Biochemist: What surface does this 70-residue minibinder cover on its target, a CesT family type III secretion system chaperone from Castellaniella?

The target sequence is MKMSAENKDYENALKNLAAHVGVDEAALLRSGELTIDGVPVGLSLEPGTEAEPVIQVFCPVGMIPQDSADHVHRELLRANAFGVGTGGATFGVQKNTGRVVLAQRLKAESGAQALARTMRHLAGLAQIWQRQLGLQA

The starting binder is NDYIDDLLDYLESLLKKQDDADFLRIIYNFLYELFKEAKEYKFTEEQKKRMKDLLKKFAEAYEKAKKKNQ

Co-folded model of the target and the binder:
């Protein structure tokens, strides 16, 4: 049974990413996070994919103001259902915080260029959607 | 369908509603990075042309919004 911290294919994907974007390898492996244009973008190994690792890429979009919650929830559902403005990602709401996140899945074997591209796209889309929906930081 | 067209539709819809220079700049930068990937990604010629047209429109909107705020 492999644990995510000891999955060599996942670790190699993050090492290659670190080299590709020019950041400290050990720091990236430890944090599982890169900041792109002020947006933290997280990485994790999807549970149950240890044989062919899938990377979850995710970043925060913001907090839903209480007085617009119905509108925001409808917009998030519409975007998910029709792929409007998500670029292949999916909106979610974190259970513990209620924070809106954008998430996308990528096979670890896709390579550092594809992974970095996905992270940049999510960071950019998160900024756009945060402003468009009026979400709080 | 290709999510790129849906993404471009979304960005275009934002153009009509915005006179916020900072927001327009954020959208422009995102679209510019996406357009740079056209050399590495197989976008159609129509998609590339659409991206160029949108970049021009967002740049013009940005400059107009910047002047109003100066």
């Amino acid at each position: 049974m492999k644990m995510s911290a000891e999955n060599k294919d996942y670790e190699n994907a993050l090492k290659n990413l670190a080299a590709h974007v020019g950041v400290d390898e050990a720091a990236l492996l430890r944090s599982g996070e890169l900041t792109i244009d002020g947006v933290p973008v997280g990485l994790s190994l999807e549970p149950g994919t240890e044989a062919e690792p899938v990377i979850q890429v995710f970043c925060p979009v913001g907090m839903i103001p209480q007085d617009s919650a119905d509108h925001v929830h409808r917009e998030l559902l519409r975007a998910n259902a029709f792929g409007v403005g998500t670029g292949g990602a999916t909106f979610g709401v974190q259970k513990n915080t209620g924070r809106v996140v954008l998430a996308q899945r990528l096979k670890a074997e896709s390579g550092a260029q594809a992974l970095a591209r996905t992270m940049r796209h999510l960071a950019g889309l998160a900024q756009i959607w945060q402003r468009q929906l009026g979400l709080q930081a | 369908n290709d999510y790129i067209d849906d993404l471009l539709d979304y960005l275009e819809s934002l153009l009509k509603k915005q006179d916020d220079a900072d927001f327009l700049r954020i959208i422009y930068n995102f679209l510019y990075e996406l357009f740079k990937e056209a050399k590495e990604y197989k976008f159609t010629e129509e998609q590339k042309k659409r991206m160029k047209d949108l970049l021009k429109k967002f740049a013009e909107a940005y400059e107009k919004a910047k002047k109003k705020n100066q």

Structural biologist: It covers a helix near the target's C-terminus and a neighboring glycine-rich loop. All structures and binding outcomes here are computed estimates, not measurements. Residues we mention numbered up to 70 are the binder's; higher ones are the target's.

Biochemist: Each round starts from the best design so far, the parent sequence. How does F30R with E40D look for binding? F30 lies against the target's H121, G124, L125 and I128, while E40 hydrogen-bonds to Q113.

Structural biologist: Poor; predicted binding deteriorates, and no reliable pose emerges. Arginine probably suits that largely nonpolar patch badly, though E40D may contribute.

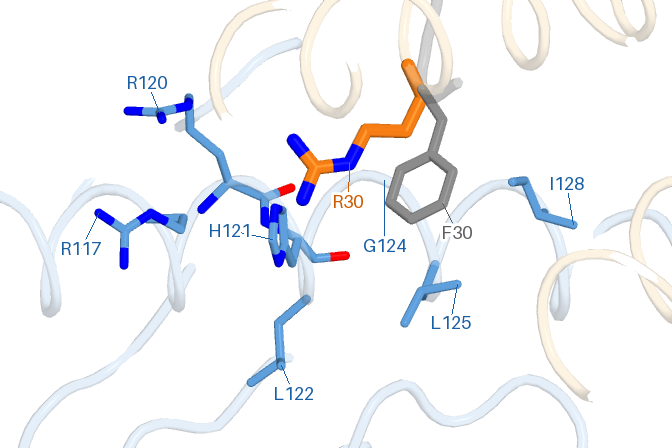
F30R overlaid on the parent's pose near H121, G124, L125 and I128, with the old side chain gray, the new orange and target residues blue. Dashes in these pictures mark polar contacts in a single prediction; the discussion ignores those that don't recur across predictions.

Biochemist: Is Y10F with E37D an upgrade? Y10 touches V84, G85, I128 and W129; E37 touches R117, salt-bridges R120 and hydrogen-bonds to H121.

Structural biologist: Yes, a predicted upgrade, and it becomes the parent sequence. F10 trades V84 for Q132, D37 keeps R117 and R120, and the binder's Y3 gains G88. Shedding a hydroxyl may suit the greasy site, but neither mutation is isolated.

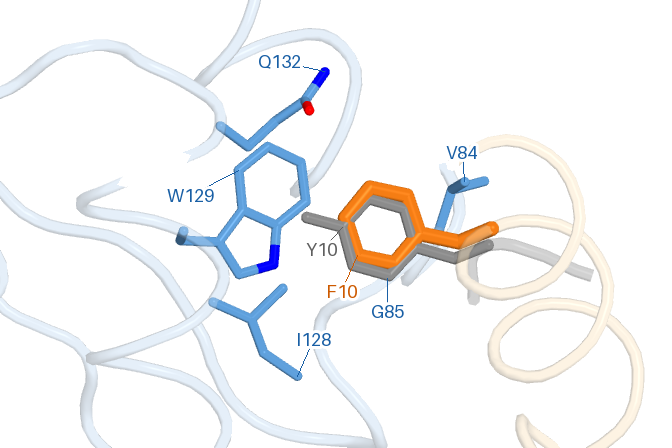
Y10F beside target residues V84, G85, I128, W129 and Q132.

Biochemist: Imagine the parent sequence with D20Q and F30H, altering the salt bridge to R131 and the ring against the target helix. How would affinity compare?

Structural biologist: Far lower predicted affinity. The binder sits differently, with Q20 on I128 and H30 against V84 and G87, hydrogen-bonding to the latter's backbone. Histidine may be too polar for the original site.

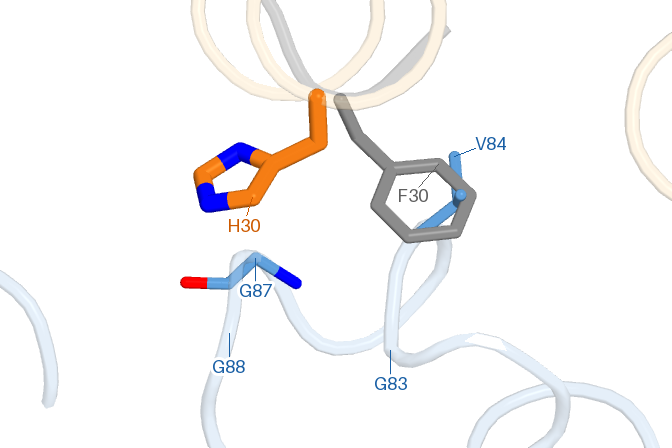
F30H near target residues V84 and G87, with the parent superimposed.

Biochemist: Does F10M with E33W tend to improve or spoil binding? F10 contacts G85, I128, W129 and Q132, and E33 pairs with R120.

Structural biologist: It seems to do neither in the prediction, so the parent sequence stays. M10 keeps I128 and W129, W33 rests on R120, I26 gains Q127, and Y3 loses G87. Gains and losses may cancel.

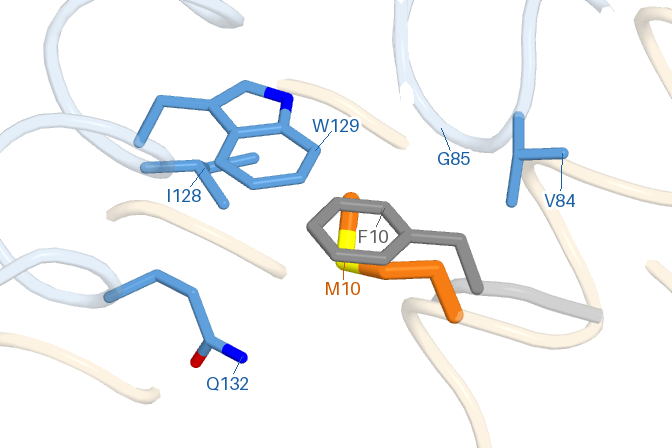
F10M beside target residues G85, I128, W129 and Q132.

Biochemist: Does Y3L with F10S represent an improvement? Y3 lies over G87 and G88, and F10 spans the target's loop and helix.

Structural biologist: No, a large predicted regression, without a dependable pose. Flat rings plausibly cover exposed glycine backbone well, and serine offers I128 and W129 little to pack against.

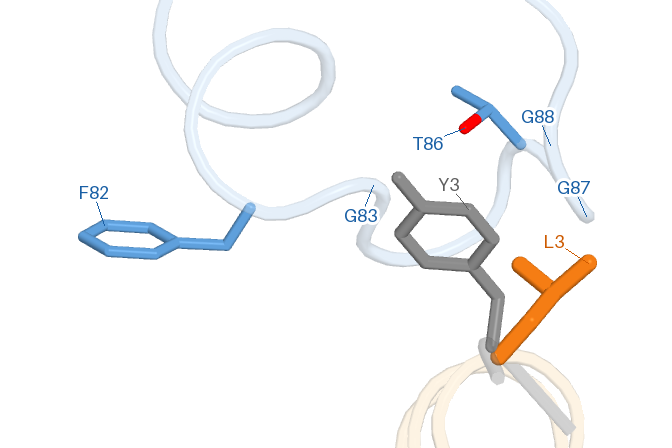
Y3L overlaid on the parent's pose near target residues F82, G87 and G88.

Biochemist: How does L7S with L34T look? L7 sits on G85, while L34 only grazes H121.

Structural biologist: Very poor; modelled binding deteriorates sharply. The binder shifts, S7 meets V84, and T34 has no consistent partner. The leucines may also brace the binder's own helices, which small polar residues would do less well.

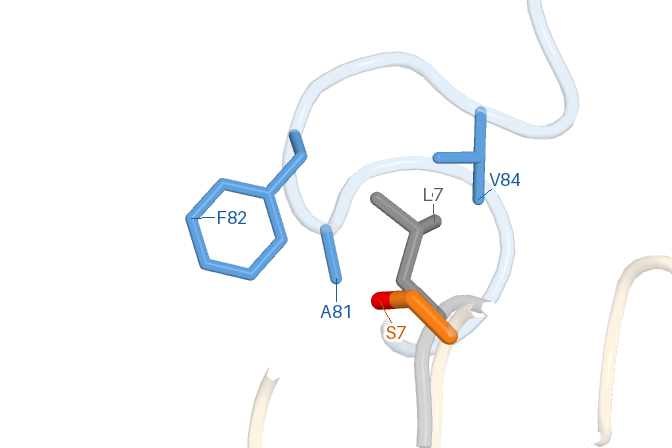
L7S near target residues A81, F82 and V84, with the parent superimposed.

Biochemist: Is D22W with F23Q an upgrade? D22 just brushes R131, whereas F23 leans on I128 and R131.

Structural biologist: No, a steep predicted downgrade, and the binder cannot be placed with confidence. Losing the ring over I128 is a likely cause, although the bulky tryptophan could also interfere.

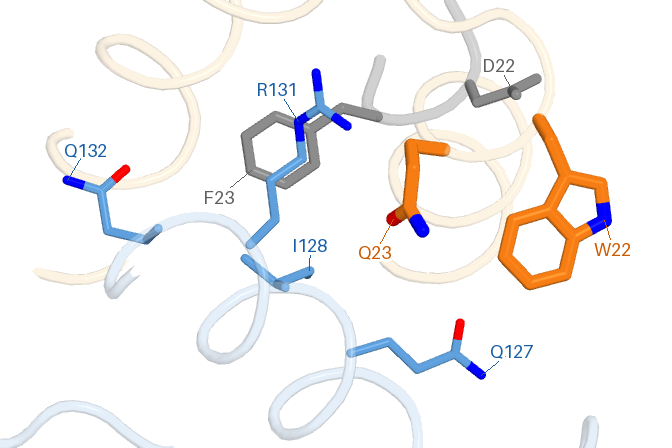
F23Q and D22W beside target residues Q127, I128, R131 and Q132.

Biochemist: Imagine changing only D20E and F30I, again at the R131 salt bridge and the H121-to-I128 patch. How would affinity compare?

Structural biologist: Much lower computed affinity, with no convincing pose. Charge and hydrophobicity are preserved, so geometry probably matters: branched isoleucine may not lie over G124 as a ring does, or glutamate may overreach.

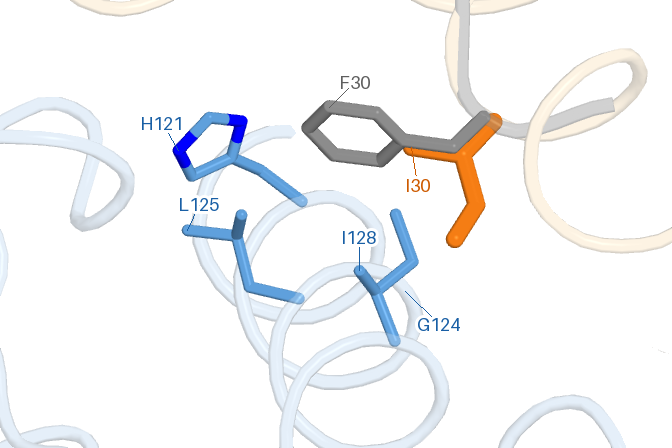
F30I overlaid on the parent's pose near target residues H121, G124, L125 and I128.

Biochemist: Would Y3F with D37K improve or spoil binding? Y3 covers G87 and G88; D37 touches R117 and pairs with R120.

Structural biologist: It is predicted to spoil it. In an altered pose, F3 only skims F82 and K37 makes no lasting contact. The arginines plausibly repel lysine, though the lost hydroxyl may count too.

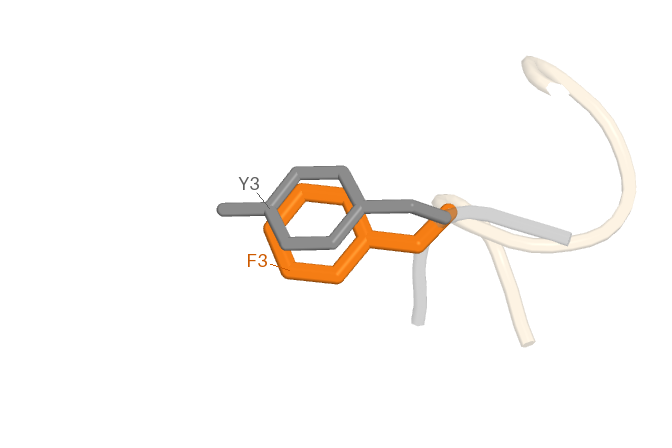
Y3F, with the parent superimposed.

Biochemist: Does I26L with E33M represent an improvement? I26 hardly reaches Q127, I128 and R131, and E33 salt-bridges R120.

Structural biologist: Yes, a predicted improvement, and both carry forward. L26 settles against Q127 and I128, and M33 against R120 and H121. L34 now contacts H121, Y41 hydrogen-bonds to R117, and E40 exchanges packing on R117 for a salt bridge. Broader contact apparently outweighs the lost R120 pairing.

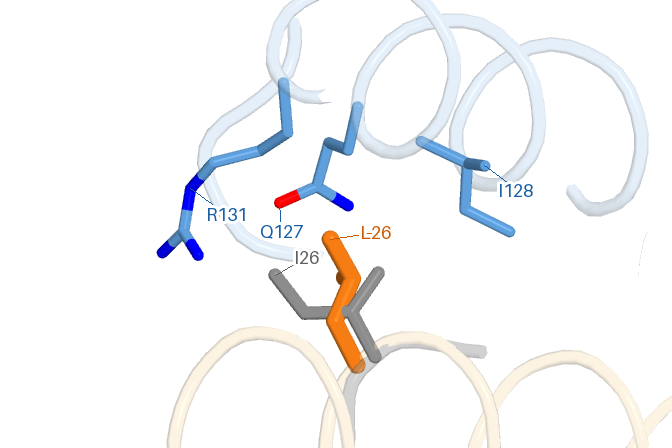
I26L beside target residues Q127, I128 and R131.

Biochemist: How does M33Q with Y41A look? M33 covers R120 and H121; Y41 lies against R117 and H121, besides making that hydrogen bond.

Structural biologist: Poor; computed binding deteriorates. Neither replacement holds a target contact, and Y3 loses G88. That suggests this basic patch rewards substantial nonpolar surface.

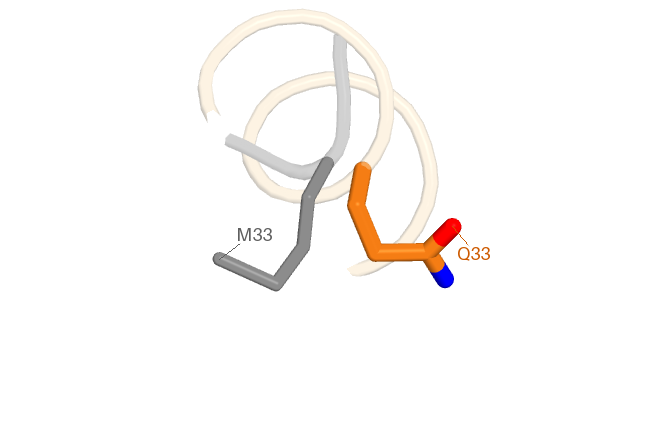
M33Q, with the parent superimposed.

Biochemist: Is L7M with E40P an upgrade? L7 touches G85, while E40 hydrogen-bonds to Q113 and pairs with R117.

Structural biologist: No, a predicted downgrade. M7 moves to F82 and F10 gains V84, but P40 has no stable partner, Y41 loses R117, and Y3 loses G88. Proline probably distorts the binder's second helix.

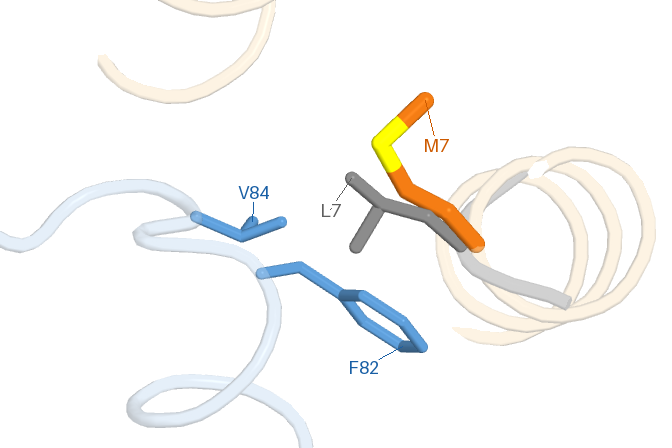
L7M near target residues F82 and V84, with the parent superimposed.

Biochemist: Picture a version with I27M and E40N. I27 rests on I128, and E40 engages Q113 and R117. How would affinity compare?

Structural biologist: Far lower expected affinity. The binder docks differently, with M27 on V84 and N40 disengaged. Flexible methionine may fit I128 less snugly, and asparagine is both uncharged and less favorable in helices.

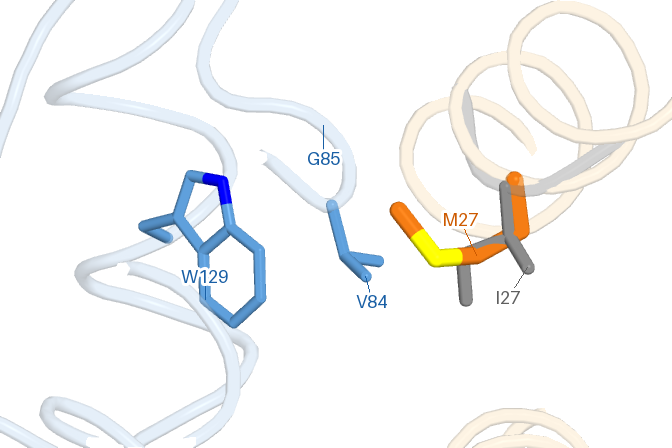
I27M near target residues V84, G85 and W129, with the parent superimposed.

Biochemist: Does N1M with E40F tend to improve or spoil binding? N1 has no regular partner, and E40 still holds Q113 and R117.

Structural biologist: It improves predicted binding, giving a new parent sequence. M1 reaches G87, F40 lies against R117, and D37 gains packing on H121, although L34 leaves H121 and Y41 loses its hydrogen bond to R117. Aromatic rings pair well with arginine, but extra loop coverage could equally explain the gain.

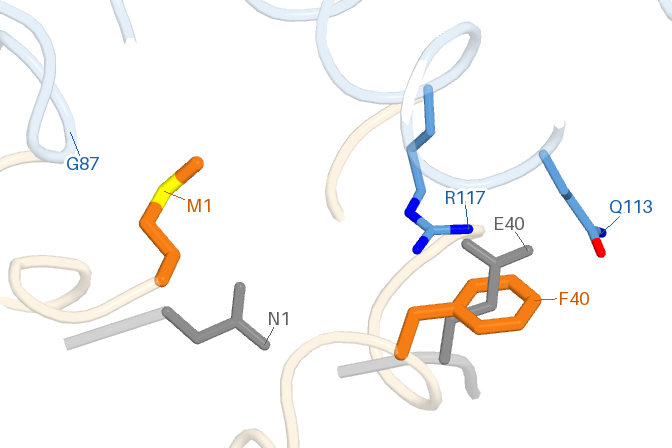
E40F and N1M with target residues G87, Q113 and R117.

Biochemist: Does D20I with I27S represent an improvement? D20 pairs with R131, and I27 contacts I128.

Structural biologist: No, a severe predicted regression, leaving the pose uncertain. Both swaps likely mismatch their partners, putting a hydrocarbon by a charge and a hydroxyl by a hydrocarbon.

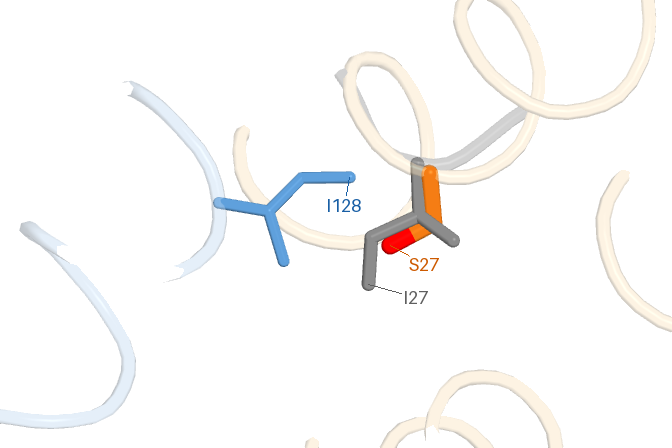
I27S overlaid on the parent's pose near target residue I128.

Biochemist: How does F10L with L11K look? F10 nestles among G85, I128, W129 and Q132; L11 scarcely meets I128.

Structural biologist: Very poor; predicted binding falls steeply, with no trustworthy pose. Since methionine seems tolerated at position 10 alongside E33W, ring loss may not be the whole explanation. Lysine could disturb the nearby hydrophobic packing.

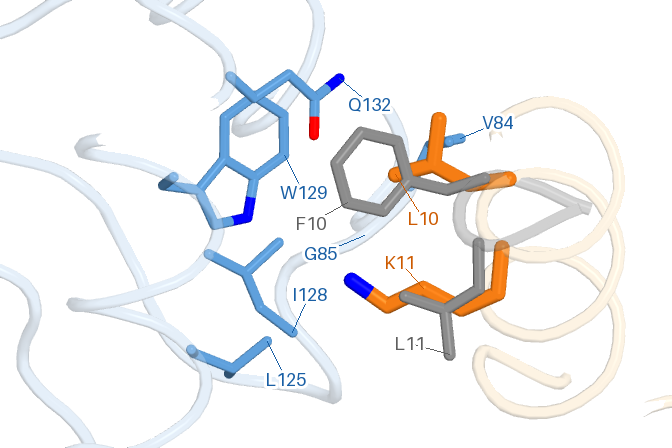
F10L and L11K beside target residues G85, L125, I128 and W129.

Biochemist: Is F10Y with F30V an upgrade? Both rings touch I128, with F10 also on W129 and F30 over G124.

Structural biologist: No, a major predicted downgrade, without a settled pose. The starting design accommodates Y10, so suspicion falls on valine, which is probably too small to replace F30.

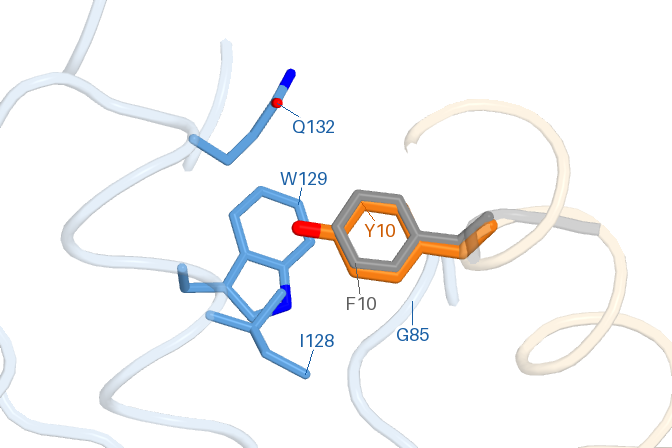
F10Y overlaid on the parent's pose near target residues G85, I128, W129 and Q132.

Biochemist: Imagine F23H with L26H. F23 contacts I128 and R131, and L26 contacts Q127 and I128. How would affinity compare?

Structural biologist: Much lower modelled affinity, and no clear placement. Two polar rings likely make a poor cover for I128.

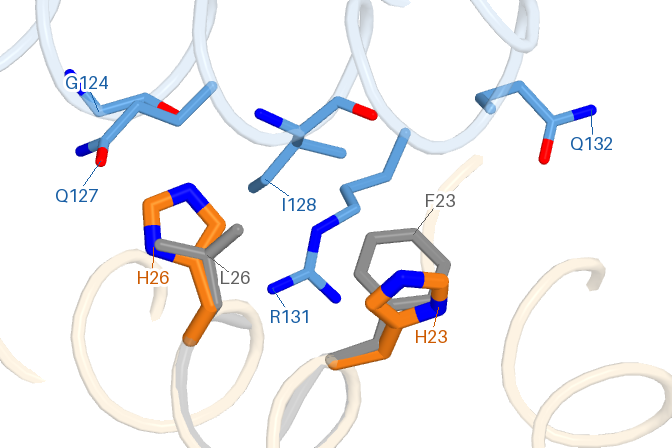
L26H and F23H overlaid on the parent's pose near target residues Q127, I128 and R131.

Biochemist: Would F10W with D37V improve or spoil binding? F10 occupies the site by W129; D37 touches R117 and H121, hydrogen-bonding to the latter.

Structural biologist: It is predicted to spoil it badly. The binder relocates, with W10 against E75, R78, A79, F82 and V84 and hydrogen-bonded to E75, while V37 lacks a steady partner. Tryptophan may overfill the original site, and valine cannot replace aspartate's hydrogen bond.

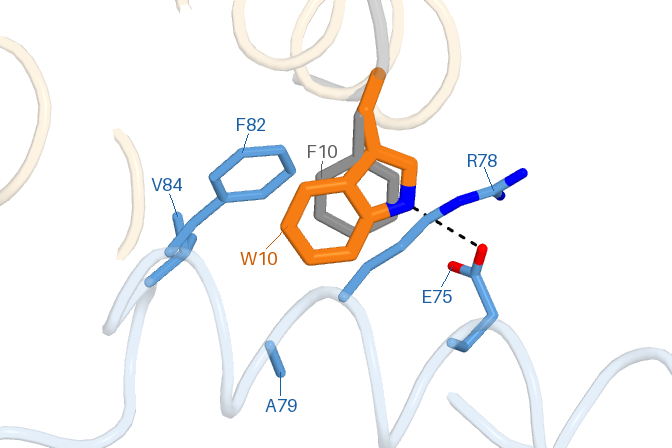
F10W near target residues E75, R78, A79, F82 and V84, with the parent superimposed.

Biochemist: Which design comes out best?

Structural biologist: The one carrying N1M, Y10F, I26L, E33M, D37 from E37D, and E40F. It is predicted to bind far better than the start, with a confidently modelled interface.

Its sequence is MDYIDDLLDFLESLLKKQDDADFLRLIYNFLYMLFKDAKFYKFTEEQKKRMKDLLKKFAEAYEKAKKKNQ

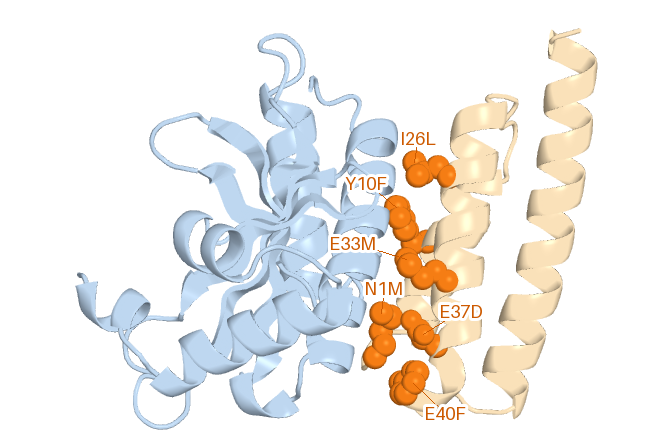
The final complex, with the target pale blue, the binder pale orange and side chains that differ from the start as orange spheres.

Biochemist: What does this target want from a binder?

Structural biologist: The predictions favor a hydrophobic cluster around the target's I128, built from the binder's F10, F23, L26, I27 and F30, with D20 pairing with R131 at its edge. Phenylalanine looks preferred at 23 and 30, while 10 can also accommodate tyrosine or methionine. M1, Y3 and L7 cover the glycine-rich loop. Against R117, R120 and H121, the favored arrangement is a short acid at 37 amid large packing side chains: M33, F40 and Y41.

Because mutations come in pairs, individual preferences remain inferences. Still, the predictions argue against polar residues in the cluster, small or branched replacements for F30, positive charge at 37 and proline in the second helix.